User: Which surface does this minibinder cover on its target, a PadR family transcriptional regulator from Actinomycetota?

Target: MRGVLGLCVLRTVADGDTYGYAIAQGLERAGLGTVKGGTLYPLLSRFESAGLLEAQWEPGDGGPGRKHYRLTEDGHRELREGSARWARFADLTRTRLTGHPPATGPATTPRKQP

Starting binder: MKLTEEEEHDLLFYLEAIIFLKPSDKLKEGKQKIIDFVNKLRKNSSELSPEYKRKQAKELLEILDEMEKEFPENKELFEFAKAFLKFIESQ

Predicted structure:
Amino acid sequence: MRGVLGLCVLRTVADGDTYGYAIAQGLERAGLGTVKGGTLYPLLSRFESAGLLEAQWEPGDGGPGRKHYRLTEDGHRELREGSARWARFADLTRTRLTGHPPATGPATTPRKQP
Amino acid sequence: MKLTEEEEHDLLFYLEAIIFLKPSDKLKEGKQKIIDFVNKLRKNSSELSPEYKRKQAKELLEILDEMEKEFPENKELFEFAKAFLKFIESQ
């Protein structure tokens, strides 16, 4: 569960928000609130060290330039597999809290039909 | 002043990451100056004079040089922040 912010970061980068401030804006648009550099930069650094992200400097037009991130092959795999794990957990939790079957499960369970 | 709005947001991003570091007591006053500058940029950037920004950039560069010594593992972070501050100072 604490890894959901990381999955959202990977998704945000995959969607084209590729540098620190843009990533933070993407997370805020997704409803995760304000995520500041003090939280986001260490996470990006860890993903780079783990080989889930890679970075490239782009020179600025008269300014200092910008560090851009992209997902590696491992990063795409983690996004895909981690999202699937989270979706399964979300379905389980929803069932426990509401008493309804998972949204992605079979149309009905035998116990629910006459 | 010559940084674009987006470049100024990049500076804020890096300074916010530096603020998260926990330096020795001798650098706590310097860290507070970084915090103060971040808050002013975030709230009132267009109302700050270019001369004010240049003076702050010069002071912050000195502070970052000292803080960097305590955080060699964050060399890249300090290089990024200093690059923006040097650009401001040179304008």

Advisor: It covers a helical patch around target Y21, G37 and Y41, plus the target's G62 to P64 loop and nearby R66 and K67, mainly using its first and fourth helices. All structures and effects on binding here are computed, not measured.

User: Binder E7, in helix 1, only grazes target G63, P64 and R66. Does E7→Q bring stronger binding?

Advisor: Yes, stronger binding is predicted, and this mutant becomes the running best. Q7 grazes the same residues, while binder L3 loses target P64 and binder E6 loses a backbone hydrogen bond to target R66. These contacts don't explain the gain.

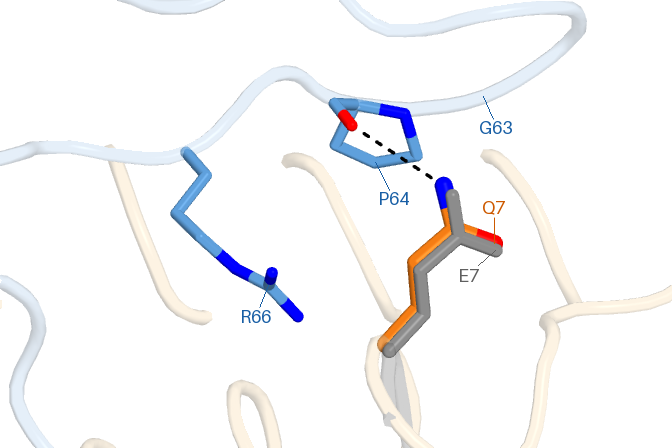
E7→Q, with the old side chain gray, the new one orange, and target G63, P64 and R66 blue. Throughout, dashed lines are the polar contacts of just the one model drawn; some don't hold up in repeat predictions, and the text doesn't count them.

User: Binder E16 touches target K36 and hydrogen-bonds to the target G37 backbone. Binder E76 bonds with target Y41 and K67, near target E48. Do E16→V and E76→D, with Q7→Y at that grazing position, enhance binding?

Advisor: No, predicted binding falls sharply. The mutant cannot be placed reliably on the target, and no single mutation can be blamed.

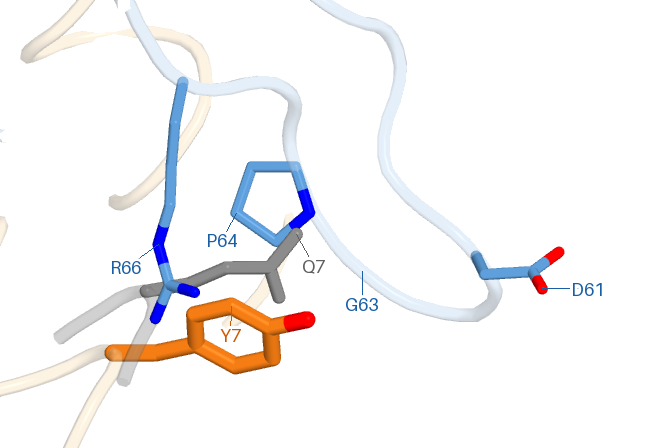
Q7→Y beside target D61, G63, P64 and R66.

User: Binder F84, in helix 4, rests on target P64. Would F84→H compromise the hold?

Advisor: Unlikely; the modelled hold tightens greatly, so H84 joins Q7 in the running best. Histidine still meets target P64, binder L3 regains that proline, and Q7 hydrogen-bonds to the target G60 backbone, although binder F13 and F20 lose some packing. A smaller, more polar ring may suit this exposed loop.

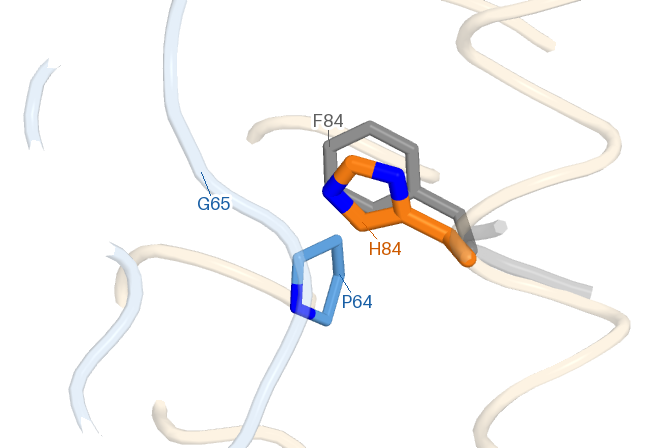
F84→H with target P64 and G65.

User: Binder F13, in helix 1, lies against target G20, Y21, A24 and Y41. Does F13→D bind more strongly than the running best?

Advisor: No, computed binding weakens greatly. The binder shifts, and D13 touches target G37 and hydrogen-bonds to its backbone. New bonds from binder E6 and D10 apparently cannot replace a ring covering this largely nonpolar patch.

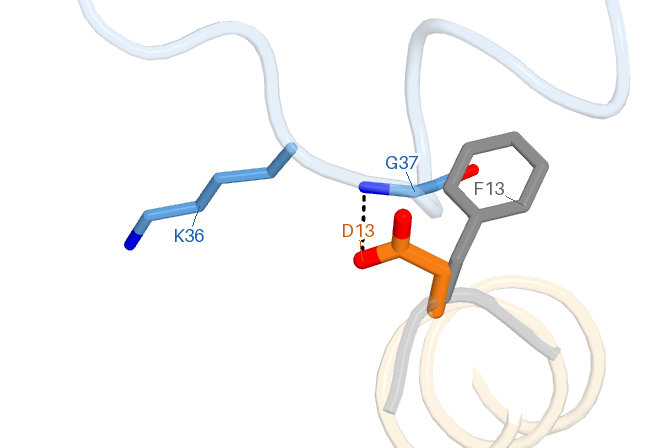
F13→D near target K36 and G37, with the old binder laid onto the new pose.

User: Does enlarging that same ring with F13→W enhance binding?

Advisor: No, it greatly reduces predicted binding. W13 covers target G20, A24, G37, L40 and Y41 but leaves target Y21. Binder Q7 loses its bond to target G60, and binder E73 loses target P42. In this sequence, the larger ring may unsettle the wider fit.

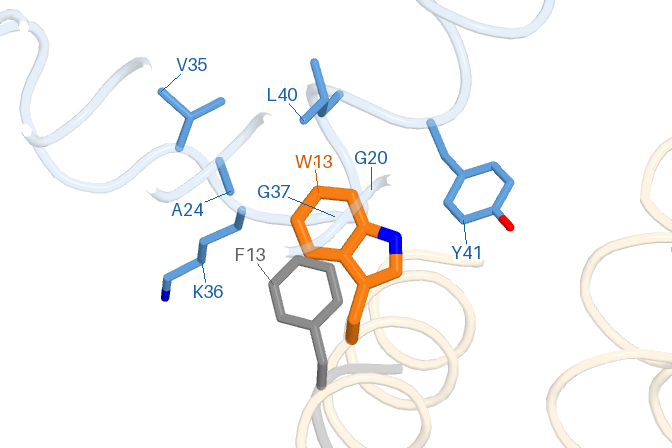
F13→W among target G20, A24, V35, K36, G37, L40 and Y41.

User: Binder L3, in the opening loop, leans on target P64. Would L3→Y loosen the hold?

Advisor: Yes, a severe loss is expected. Y3 still touches that proline, but the binder's Q7 bond to target G60 and E73 contact with target P42 disappear. Perhaps tyrosine is too bulky here.

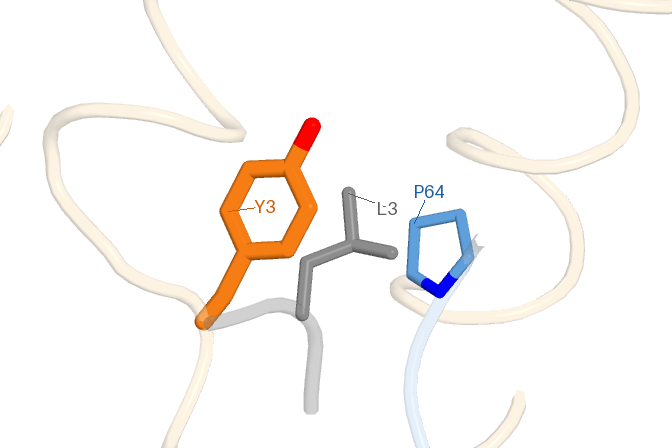
L3→Y next to target P64.

User: Binder H9 touches target Y21, binder N74 meets target G38 and P42, and binder F87 covers target G62 to P64. Do H9→A, N74→Y and F87→Y together strengthen binding?

Advisor: No, modelled binding is far weaker. A9 and Y87 keep their partners, and Y87 adds a hydrogen bond to the target G62 backbone. Y74 moves onto target Y41, giving up asparagine's bond to the target G38 backbone. That loss may matter, but this mutant doesn't isolate it.

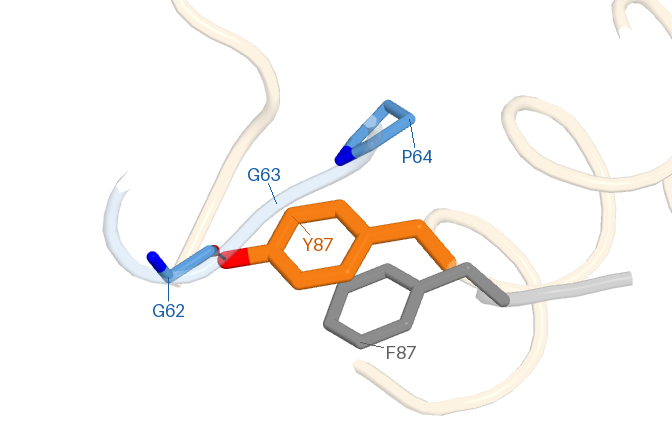
F87→Y alongside target G62, G63 and P64.

User: Binder F80, in helix 4, nestles against target Y41, W57 and K67. Does F80→N improve binding?

Advisor: No, predicted binding drops steeply. N80 keeps only target W57, the binder shifts, and binder Y14 loses target Y41. A small amide probably cannot fill the space between these large side chains.

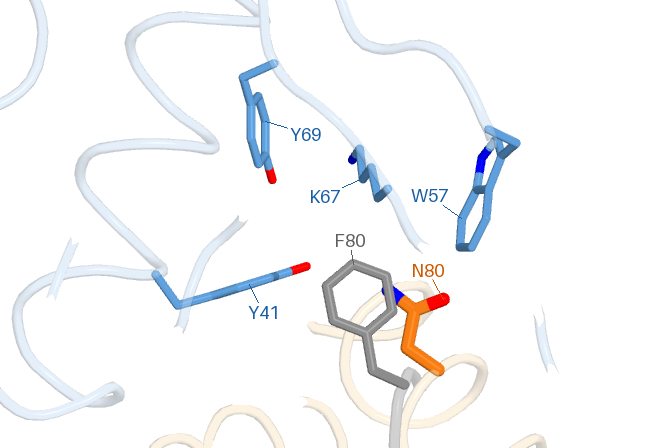
F80→N with target Y41, W57, K67 and Y69.

User: Binder F13 covers target G20, Y21, A24 and Y41, binder F20 brushes target K36, and binder K69, in helix 3, has no lasting target contact. Would F13→W, F20→E and K69→D compromise the hold?

Advisor: Unlikely; the hold is predicted to tighten, and all three enter the running best. W13 keeps phenylalanine's partners, adds target G37 and hydrogen-bonds to target Y41. E20 settles against target K36, whose positive charge plausibly suits it. Since tryptophan alone fares badly, its effect seems to depend on one or both accompanying mutations.

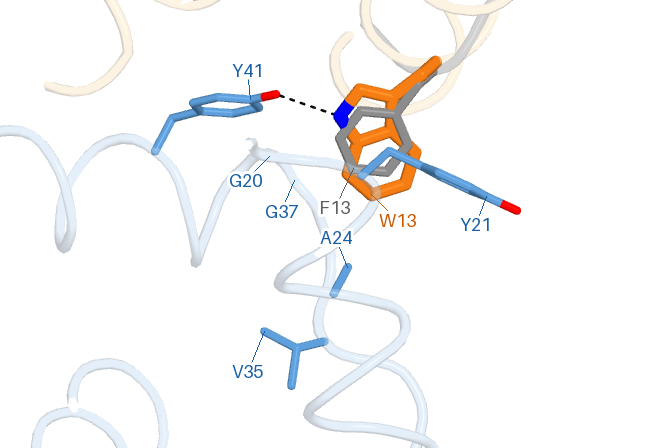
F13→W among target G20, Y21, A24, V35, G37 and Y41.

User: With binder E20 against target K36, does E20→K bring stronger binding?

Advisor: No, computed binding is much weaker. K20 lies on target G38 instead, and binder Q7 loses its bond to target G60. Repulsion from target K36 is a likely cause.

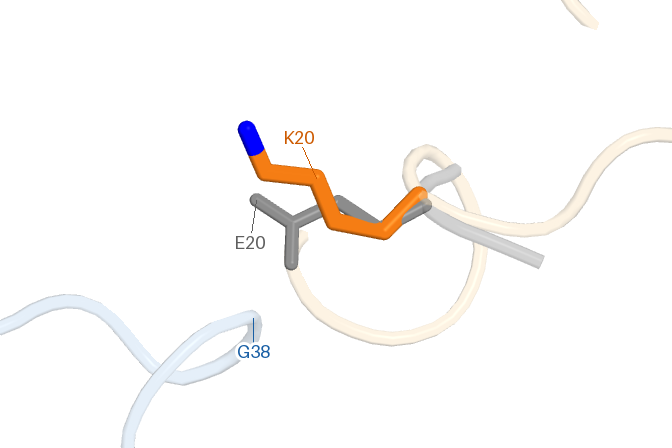
E20→K near target G38, with the old binder laid onto the new pose.

User: Binder D10, in helix 1, forms a salt bridge with target R66. Does D10→V enhance binding?

Advisor: No, it cuts predicted binding heavily. V10 touches target Y21, but that nonpolar contact probably cannot repay the lost charge pair.

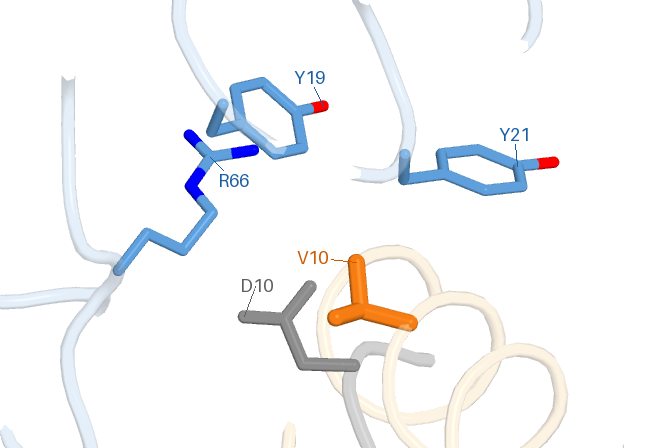
D10→V with target Y19, Y21 and R66.

User: Binder Q7 now hydrogen-bonds to the target backbone at G60 and P64, binder E76 bonds with target S45 and K67, and binder L77 rests on target Y41. Would Q7→N, E76→R and L77→A weaken the hold?

Advisor: Yes, the expected loss is large, and no dependable bound arrangement emerges. Arginine could repel target K67, and the shorter side chains might miss their partners, but the effects cannot be separated.

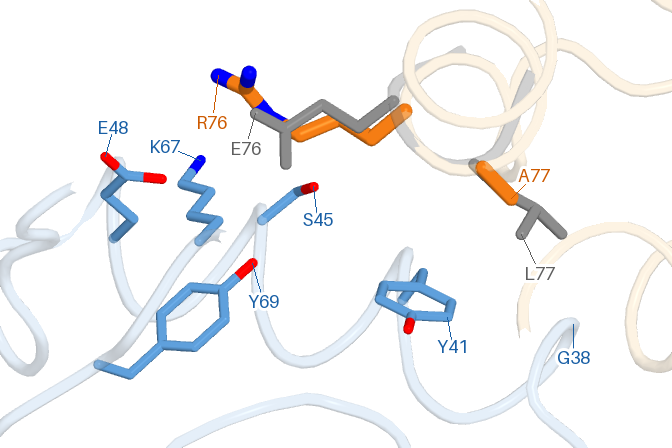
E76→R and L77→A laid onto the earlier design's pose, with target G38, Y41, S45, E48, K67 and Y69.

User: Binder E6, in helix 1, sits near the similarly charged target E58. Does E6→T strengthen binding?

Advisor: No; predicted binding roughly matches the running best, which keeps E6. T6 only skims target R66, suggesting that the apparent repulsion costs little.

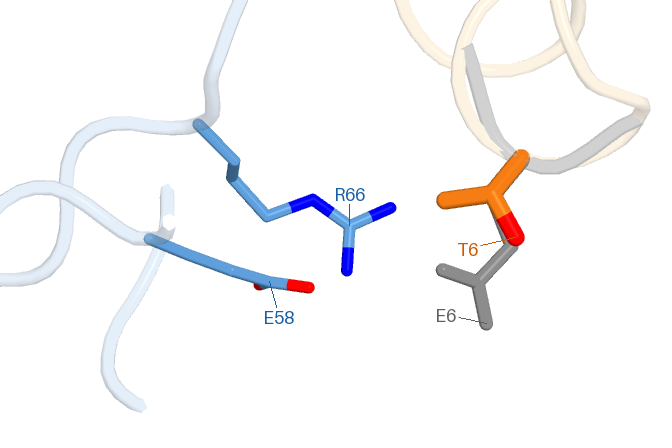
E6→T near target E58 and R66.

User: Binder N74, in a loop, touches target G38 and P42 and bonds to that glycine's backbone. Does N74→W enhance binding?

Advisor: No, it reduces modelled binding. W74 preserves those contacts, but binder E73 loses target P42 and binder E76 loses its hydrogen bond to target S45. The big ring may displace its neighbors.

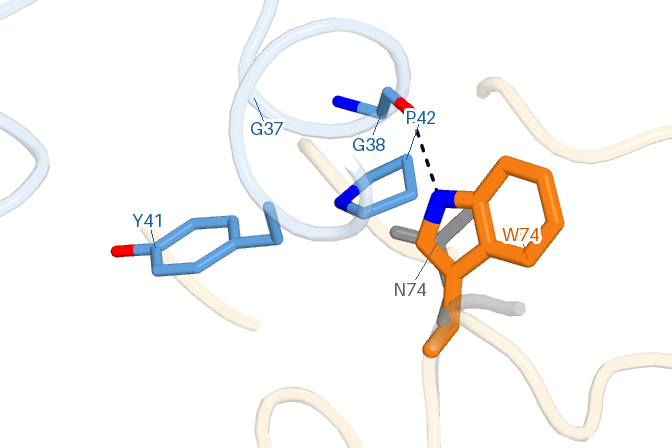
N74→W beside target G37, G38, Y41 and P42.

User: Binder A17, in helix 1, sits against target G37. Would A17→H compromise the hold?

Advisor: Yes, the predicted hold suffers badly. H17 still meets that glycine, but binder W13 loses it and binder E20 leaves target K36. There is probably little room where these helices meet.

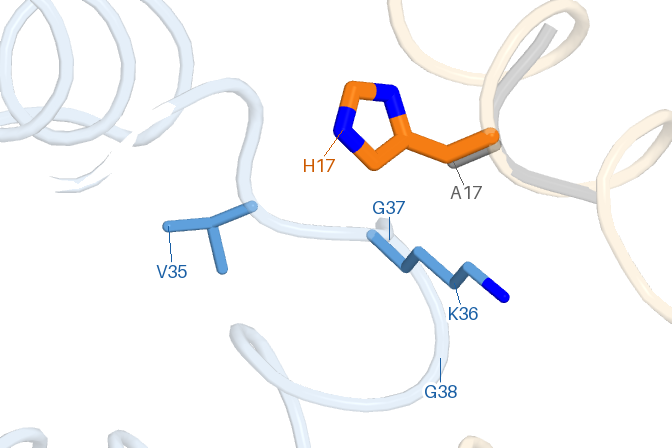
A17→H with target V35, K36, G37 and G38.

User: Binder E20 touches target K36, binder E73 touches target P42, and binder E76 bonds with target S45 and K67. Do E20→Q, E73→Y and E76→F bring stronger binding?

Advisor: No, computed binding weakens drastically, and the binder's placement is uncertain. Removing acids near the target lysines may contribute, though no mutation is isolated.

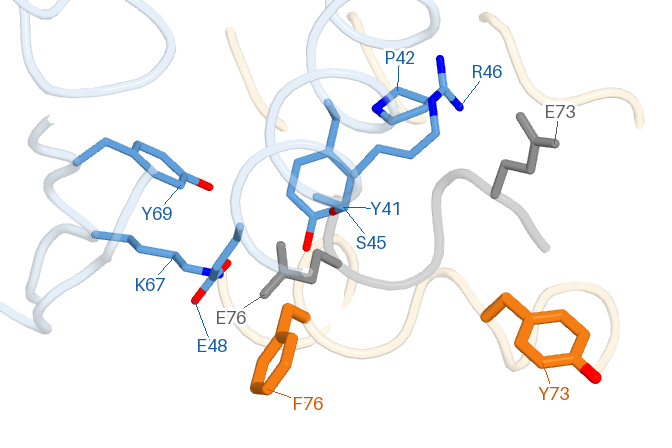
E76→F and E73→Y with target Y41, P42, S45, R46, E48, K67 and Y69.

User: Binder D10 pairs with target R66, binder W13 spans the helical patch, and binder H84 meets target P64. Do D10→E, W13→F and H84→F enhance binding?

Advisor: No, predicted binding is far lower. E10 keeps the salt bridge and adds target Y19 and Y21, and F84 stays on the proline. However, F13 lacks the hydrogen bond to target Y41, and binder Q7 loses its bonds to the target backbone. Undoing the favorable F84→H plausibly contributes.

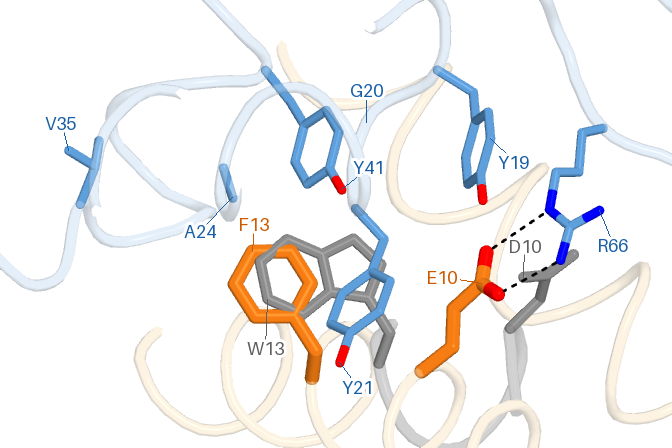
W13→F and D10→E with target Y19, G20, Y21, A24, V35, Y41 and R66.

User: Which design is best overall?

Advisor: The one carrying E7→Q, F13→W, F20→E, K69→D and F84→H. It is predicted to bind far better than the start, with a confidently modelled interface.

Final binder: MKLTEEQEHDLLWYLEAIIELKPSDKLKEGKQKIIDFVNKLRKNSSELSPEYKRKQAKELLEILDEMEDEFPENKELFEFAKAHLKFIESQ

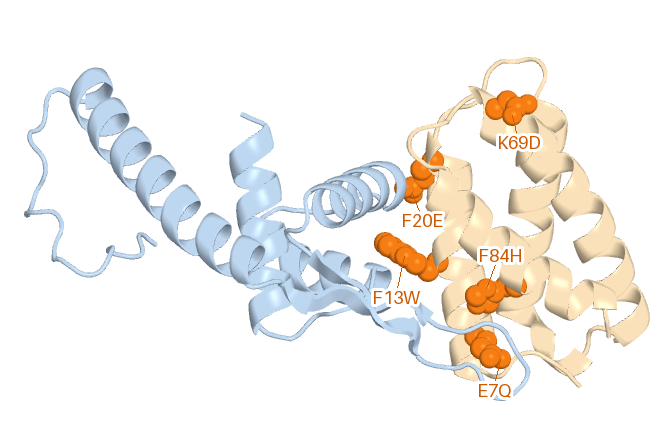
The final complex, with the target pale blue, the binder pale orange, and side chains that differ from the start as orange spheres.

User: What does this target want from a binder?

Advisor: The predictions favor aromatic rings at binder positions 13 and 80, gathered with binder Y14 and L77 around target Y41. Tryptophan at 13 is favored only alongside binder E20 and D69. They also favor acids at binder positions 10, 20 and probably 76, facing target R66, K36 and K67 respectively. Along the target's glycine-rich loop, they prefer polar Q7 and H84 on the binder, with its L3 and F87 supplying packing.

They disfavor small polar replacements at binder positions 13 and 80, bulky rings at 3, 17 and 74, loss of the acid at 10, and a positive charge at 20.